Target, the mini-circle protein from Actinomycetes: MGSFDVGLDDERAQLDAFVEEYRSALEATLHQLTEEQARRRLVPSATTLLGLLKHVTWMQRVWFEECVGGTPRRELGLATTPDESFRLSDDDTVASVTAAHRAACATARTTVAELPLDAVVTGHRAGPRTLRWVYLQVLRELAHHCGHADILREQVTGAG

Starting design, an 85-residue minibinder: DLRLRRALFDLEQYLYFRMQPGGPYYNSPAAYRAARLINQLFDALDEPEQDEARIEALKRQLRAVIARIEDFDPDAERYIMRVLQ

Structure prediction before any mutation:
């Protein structure tokens, strides 16, 4: 269900719809790209299209599995820093990173399914916050990186 | 230590969004060092038995590095410096 289709009185459905739109949008920036295109460095930083998807996968696991779910990132095997979360290995492919993103999204949906937006969640190293705050943080990160990915895709495809 | 953890996260986010390509702290050595010190502080705070001398040394280093970041928001600087005392 798209963000324009949700009812006016269901805040949770509205937030979910926006999150789902950005999840899909970021994956779509890799659509029909070769592995070289997905890894191409077009800026002086190490930021790449594939790296962006890997990073937001990590970000969502931090917020939903660690912060909401309570499992420390060390136990999840997650990178401890944002910079580390962009780093690609030789084994990372468009297919494998996309699959990992989809798995993380599925786990996130299960983790929050029975929680109200006012639930206080405590697993993040920065201390307690509401599930509503977590949604806003995740939305901010997804939107920010979708913007980066759109520009990088324009450069990679030579189109706009 | 909750007050410190919250301030460190706010600073990490402040730096993260400004260290992106095209941002004012892109390739800023001081900003990158601050980001590393924040991570080291979180690691030190997360230890079951905290090394207080190490935490204080990291706080001092972070204060010094923040002072070198060009065009740092003055209100954000006052806030973080107070917490890092």
């Amino acid at each position: 269900m798209g963000s324009f289709d949700v009812g006016l009185d269901d805040e949770r459905a509205q937030l979910d719809a926006f999150v789902e739109e950005y999840r899909s949008a970021l994956e779509a920036t890799l659509h029909q790209l070769t592995e070289e295109q997905a890894r191409r460095r077009l800026v002086p930083s190490a930021t790449t299209l594939l790296g962006l998807l890997k990073h937001v996968t990590w970000m969502q696991r931090v917020w939903f599995e660690e912060c909401v779910g309570g499992t420390p990132r060390r136990e999840l095997g997650l990178a401890t820093t944002p910079d580390e979360s962009f780093r690609l290995s030789d084994d990372d492919t468009v297919a494998s990173v996309t699959a990992a993103h989809r798995a993380a999204c599925a786990t996130a949906r299960t983790t929050v399914a029975e929680l109200p937006l006012d639930a206080v969640v405590t697993g993040h190293r920065a201390g307690p916050r509401t599930l509503r705050w977590v949604y806003l943080q995740v939305l901010r990160e997804l939107a920010h990186h979708c913007g980066h990915a759109d520009i990088l895709r324009e450069q990679v495809t030579g189109a706009g | 230590d909750l007050r410190l953890r919250r301030a460190l996260f706010d600073l990490e986010q402040y730096l993260y969004f400004r260290m992106q390509p095209g941002g004012p702290y892109y390739n800023s050595p001081a900003a990158y060092r601050a980001a590393r010190l924040i991570n080291q502080l979180f690691d030190a705070l997360d230890e079951p038995e905290q090394d207080e001398a190490r935490i204080e040394a990291l706080k001092r280093q972070l204060r010094a590095v923040i002072a070198r970041i060009e065009d740092f928001d003055p209100d954000a600087e006052r806030y973080i410096m107070r917490v890092l005392q």

The site combined target helices, rich in histidine and tryptophan, with neighboring loops. From the binder's first helix, Phe9 lay against the target's Trp63, His124, Ala126 and Trp133, while Tyr16 hydrogen-bonded to the target's His55 and His145. The following binder loop reached the target's Pro44, Ser45 and His148, and the second helix met the target's Arg125.

All structures and binding outcomes here were computed, with no affinity measurements behind them. Each trial made replacements in the baseline, the best binder up to that point.

## Trial 1: Position 17

F17K was predicted to be strongly deleterious. The binder's Phe17 had rested against the target's Arg140 and His144, and with lysine no reliable binding pose emerged. Trading an aromatic surface for a positive charge beside an arginine probably cost packing and added repulsion.

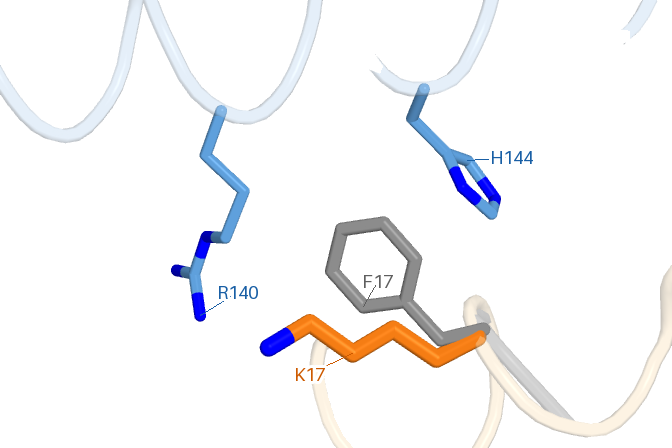
F17K laid onto the earlier design's pose, with the old side chain gray, the new one orange and the target's Arg140 and His144 blue. Throughout, dashed lines are the polar contacts of just the one model drawn; the text follows the consensus of the predictions, so the two can differ.

## Trial 2: Position 26

With Y26V, predicted binding was stronger, and this variant became the baseline. The binder's Tyr26 had touched the target's Pro44 and Ser45, hydrogen-bonding to the latter's backbone. Valine made no lasting contact, but the binder's Pro21 now met the target's Thr47 and His148. The smaller side chain may have let the loop settle differently.

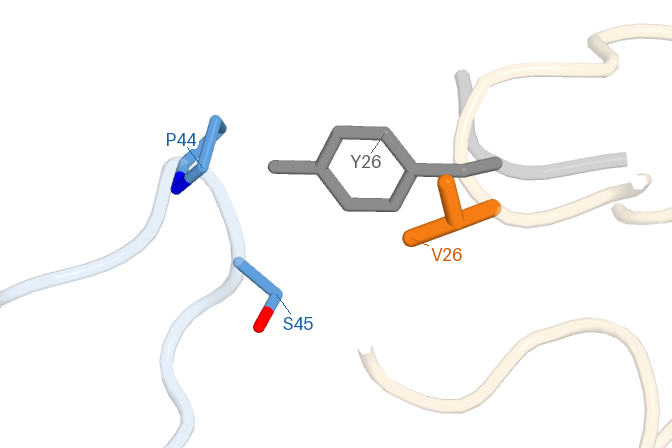
Y26V with the target's Pro44 and Ser45.

## Trial 3: Positions 6, 16 and 80

R6P/Y16H/I80V made predicted binding much weaker, and the complex could not be modelled with confidence. The binder's Tyr16 had hydrogen-bonded to the target's His55, Glu141 and His145, whereas Arg6 only grazed the target and Ile80 had no stable contact. Histidine may have been too short for that network, and proline may have disrupted the first helix.

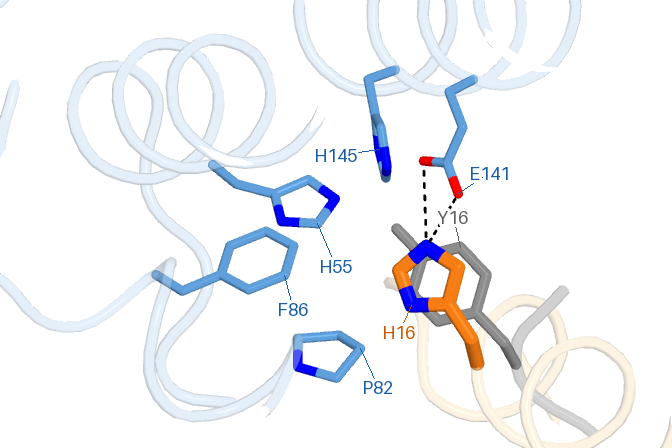
Y16H with the target's His55, Pro82, Phe86, Glu141 and His145.

## Trial 4: Positions 5, 42 and 43

The combination R5E/F42I/D43I was predicted to be highly deleterious. All three binder residues had engaged the target's Arg125: Arg5 bonded to its backbone, Phe42 lay against it, and Asp43 formed a salt bridge. The variant had no dependable pose, plausibly because several holds on one arginine were disturbed together.

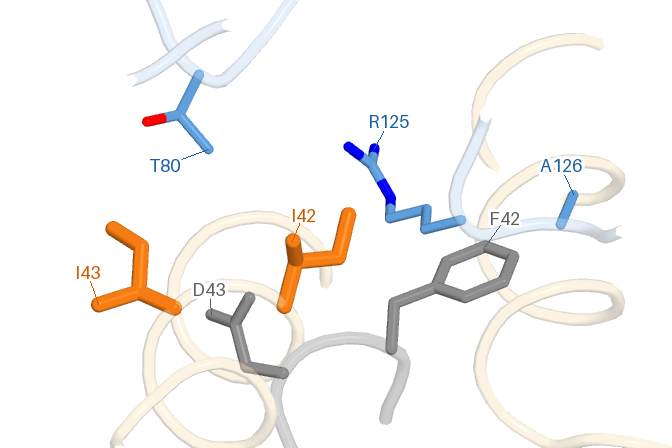
F42I and D43I with the target's Thr80, Arg125 and Ala126.

## Trial 5: Position 20

Q20H was predicted to be neutral and was not kept. The binder's Gln20 had touched the target's His144 and His148, while histidine touched Phe86, His145 and His148. The binder's Gln13 also gained a hydrogen bond to the target's Arg140. The two arrangements were apparently of similar worth.

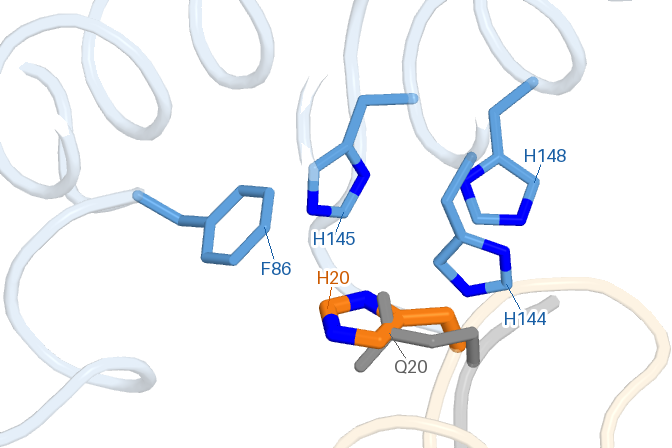
Q20H with the target's Phe86, His144, His145 and His148.

## Trial 6: Position 35

A35E was predicted to be beneficial and joined the baseline. The binder's Ala35 had made no consistent contact, but glutamate reached the target's Thr81 and Pro82 and hydrogen-bonded to the backbone of Asp83. The binder's Glu12 and Asn39 also gained contacts with the target's Pro82 and Thr80, respectively. This broader footprint seemingly outweighed having two negative charges close together.

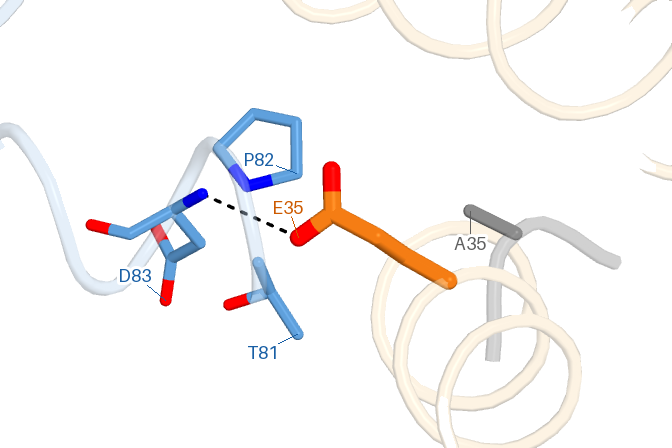
A35E with the target's Thr81, Pro82 and Asp83.

## Trial 7: Positions 17, 32 and 42

Predicted binding was far weaker after F17Q/Y32H/F42Q. The binder's Phe17 had covered the target's Arg140, Glu141 and His144, but glutamine only brushed Arg140. The binder's His32 and Gln42 added hydrogen bonds to the target's Asp83 and Arg125, respectively, while its Arg5 lost hold of the target's Arg125 and Ala126, and its Phe9 left the target's Trp63. New polar bonds apparently could not make up for lost packing, though no single replacement could be blamed.

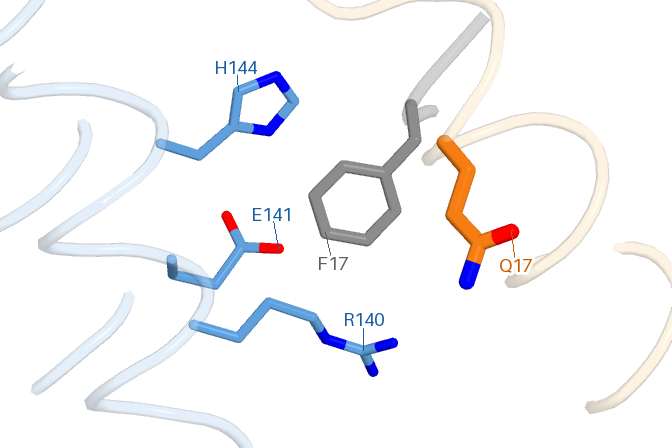
F17Q with the target's Arg140, Glu141 and His144.

## Trial 8: Positions 6 and 39

R6Q/N39D gave stronger predicted binding, and both replacements were carried forward. Glutamine at binder position 6 removed a positive charge near the target's Arg129. The binder's Asn39 had hydrogen-bonded to the target's Thr80 and Arg125; aspartate kept the Thr80 bond and formed salt bridges with Arg74 and Arg125. Both changes suited an arginine-rich surface, so either could have contributed.

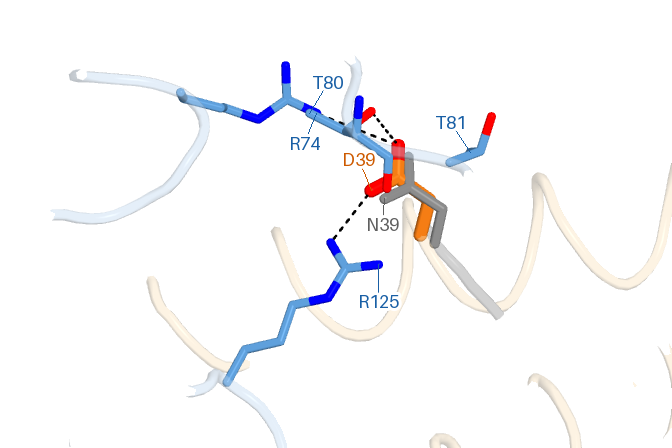
N39D with the target's Arg74, Thr80, Thr81 and Arg125.

## Trial 9: Positions 13, 20 and 36

Together, Q13H/Q20A/R36Y were predicted to be severely deleterious. The binder's His13 gained a hydrogen bond to the target's Gln137, but its Ala20 scarcely reached the target's His148, where glutamine had rested. Replacing the binder's Arg36 also removed a salt bridge to the target's Glu84. These losses, with reduced packing elsewhere, probably outweighed the new bond.

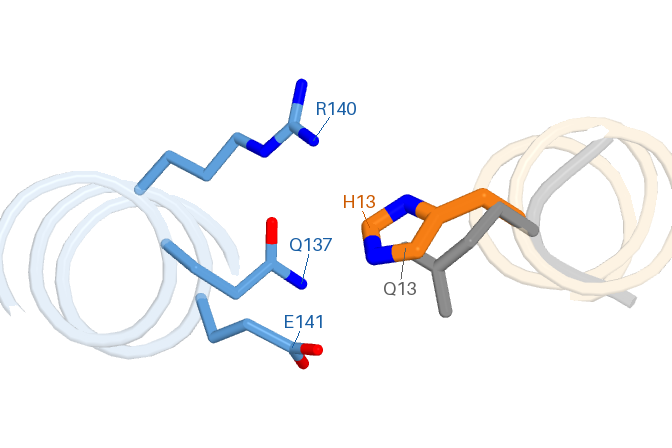
Q13H with the target's Gln137, Arg140 and Glu141.

## Trial 10: Positions 27 and 43

For N27W/D43L, predicted binding was much weaker. The binder's Asn27 had lightly touched the target's Pro44, whereas tryptophan found no stable partner. Leucine at position 43 lay against the target's Arg74 but gave up aspartate's salt bridge to it. The binder's Pro21 and Val26 also lost their contacts, so both loop fit and charge pairing may have suffered.

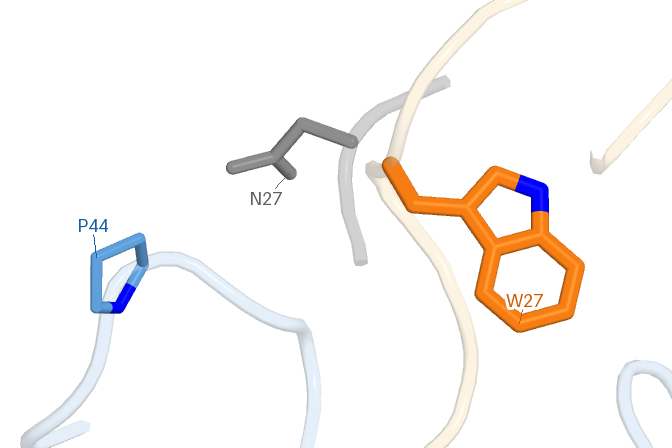
N27W with the target's Pro44.

## Trial 11: Positions 26, 35 and 39

V26Y/E35A/D39N, which restored three starting residues, was predicted to be strongly deleterious. The binder's Tyr26 regained its bond to the target's Ser45 backbone, but its Ala35 no longer reached the target's Thr81, Pro82 or Asp83. Its Asn39 offered a hydrogen bond to the target's Arg125 in place of the salt bridges. This supported the earlier replacements as a group, without separating their effects.

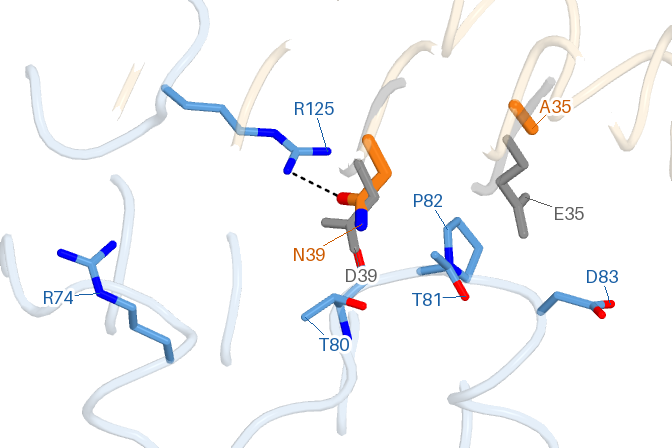
D39N and E35A with the target's Arg74, Thr80, Thr81, Pro82, Asp83 and Arg125.

## Trial 12: Position 27

N27R left predicted binding far weaker. Arginine lost asparagine's light touch on the target's Pro44. Although the binder's Gln20 gained a hydrogen bond to the target's His144, its Pro21 and Val26 came away from the target's Thr47, His148 and Ser45. The same losses had accompanied tryptophan, suggesting that large side chains here unsettled the loop.

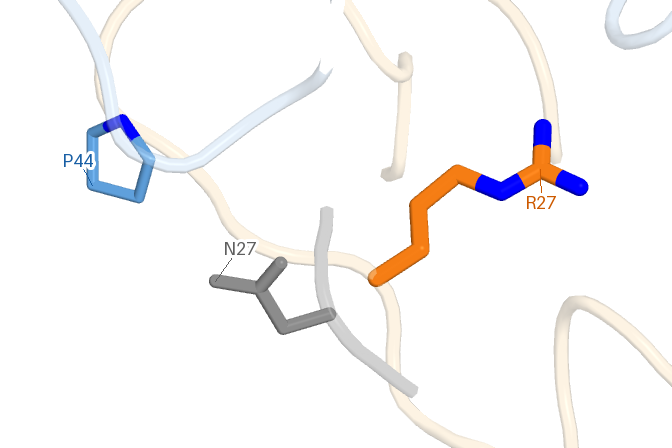
N27R with the target's Pro44.

## Trial 13: Positions 13 and 32

Predicted binding was essentially unchanged by Q13E/Y32N, so the baseline stood. Where the binder's Gln13 had only grazed the target's Gln137 and Arg140, glutamate formed a hydrogen bond and a salt bridge, respectively. However, it also sat near the target's negative Glu141, and the binder's Asn32 lost most of tyrosine's contact with the target's Asp83. Gains and costs may have cancelled.

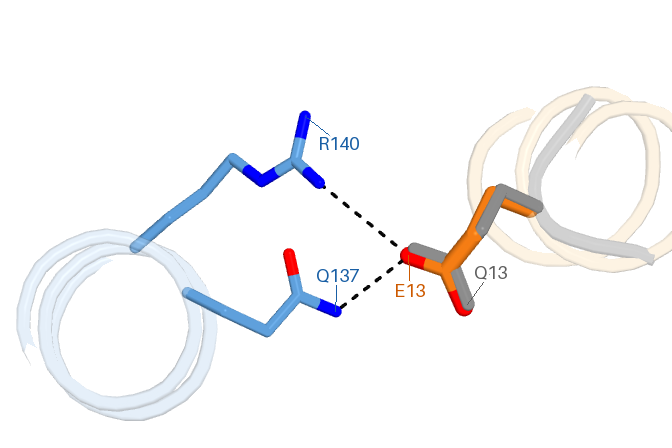
Q13E with the target's Gln137 and Arg140.

## Trial 14: Position 49

The replacement E49P was predicted to be neutral and was set aside. Neither residue at this binder loop position made lasting contact with the target, which probably explained the indifference.

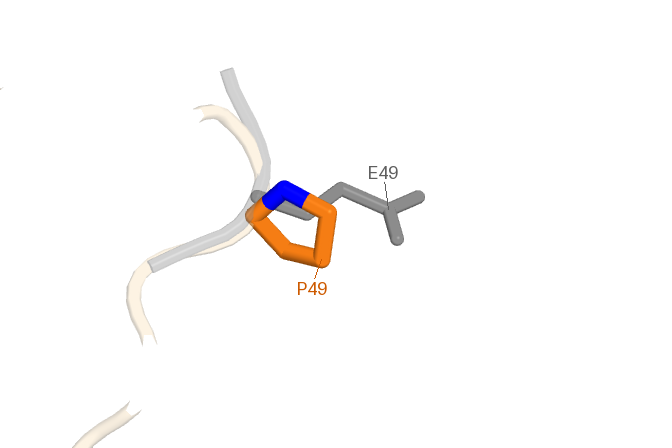
E49P, with no target residue near enough to be drawn.

## Trial 15: Positions 18, 24 and 46

R18Q/P24V/D46L was predicted to be beneficial, and all three replacements were kept. The binder's Asp46 had by now only skimmed the target's Arg125, whereas leucine packed against it, perhaps using the arginine's hydrocarbon stem. The binder's Asn27 also gained a hydrogen bond to the target's Pro44 backbone. Binder positions 18 and 24 had no stable contacts before or after, but indirect contributions could not be excluded.

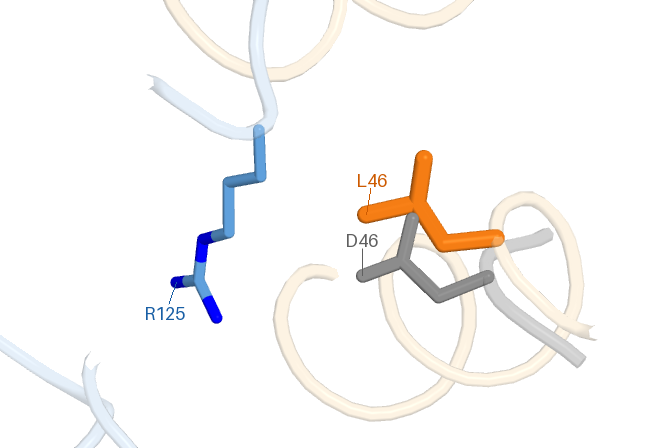
D46L with the target's Arg125.

## The resulting design

The best design came from trial 15 and carried R6Q/R18Q/P24V/Y26V/A35E/N39D/D46L. Its predicted binding was much stronger than that of the starting design, and its interface was modelled with confidence.

Final sequence: DLRLRQALFDLEQYLYFQMQPGGVYVNSPAAYRAERLIDQLFDALLEPEQDEARIEALKRQLRAVIARIEDFDPDAERYIMRVLQ

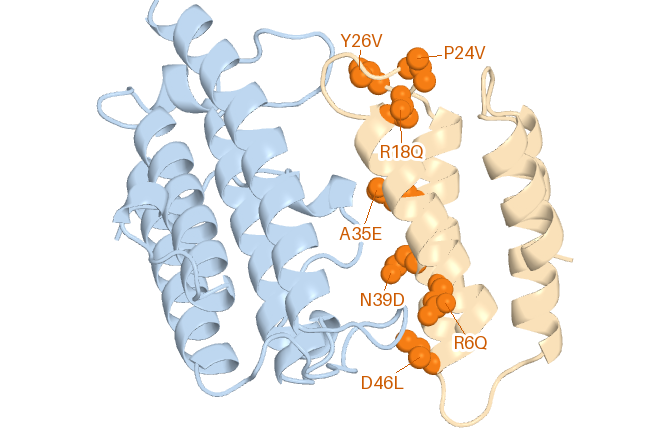
The whole final complex, with the target pale blue, the binder pale orange and side chains that differ from the start as orange spheres.

## What the target wanted

The predictions favored an aromatic face on the binder's first helix: Phe9 against the target's tryptophans, Tyr16 bonding to its His55, Glu141 and His145, and Phe17 against its Arg140 and His144. Of these, only Phe17 was replaced alone, and Phe9 was never varied.

On the second helix, they favored Glu35 reaching the target's Asp83 backbone, acidic Asp39 and Asp43 pairing with target arginines, and nonpolar Phe42 and Leu46 against the target's Arg125, whose backbone was held by the binder's Arg5. Except for Glu35, this evidence came from combined replacements. In the binder's loop, compact Val26 and Asn27 went with Pro21 resting on the target.

The predictions argued against bulky residues at binder position 27, positive charges beside target arginines, and trading the helices' aromatic packing or established salt bridges for extra hydrogen bonds.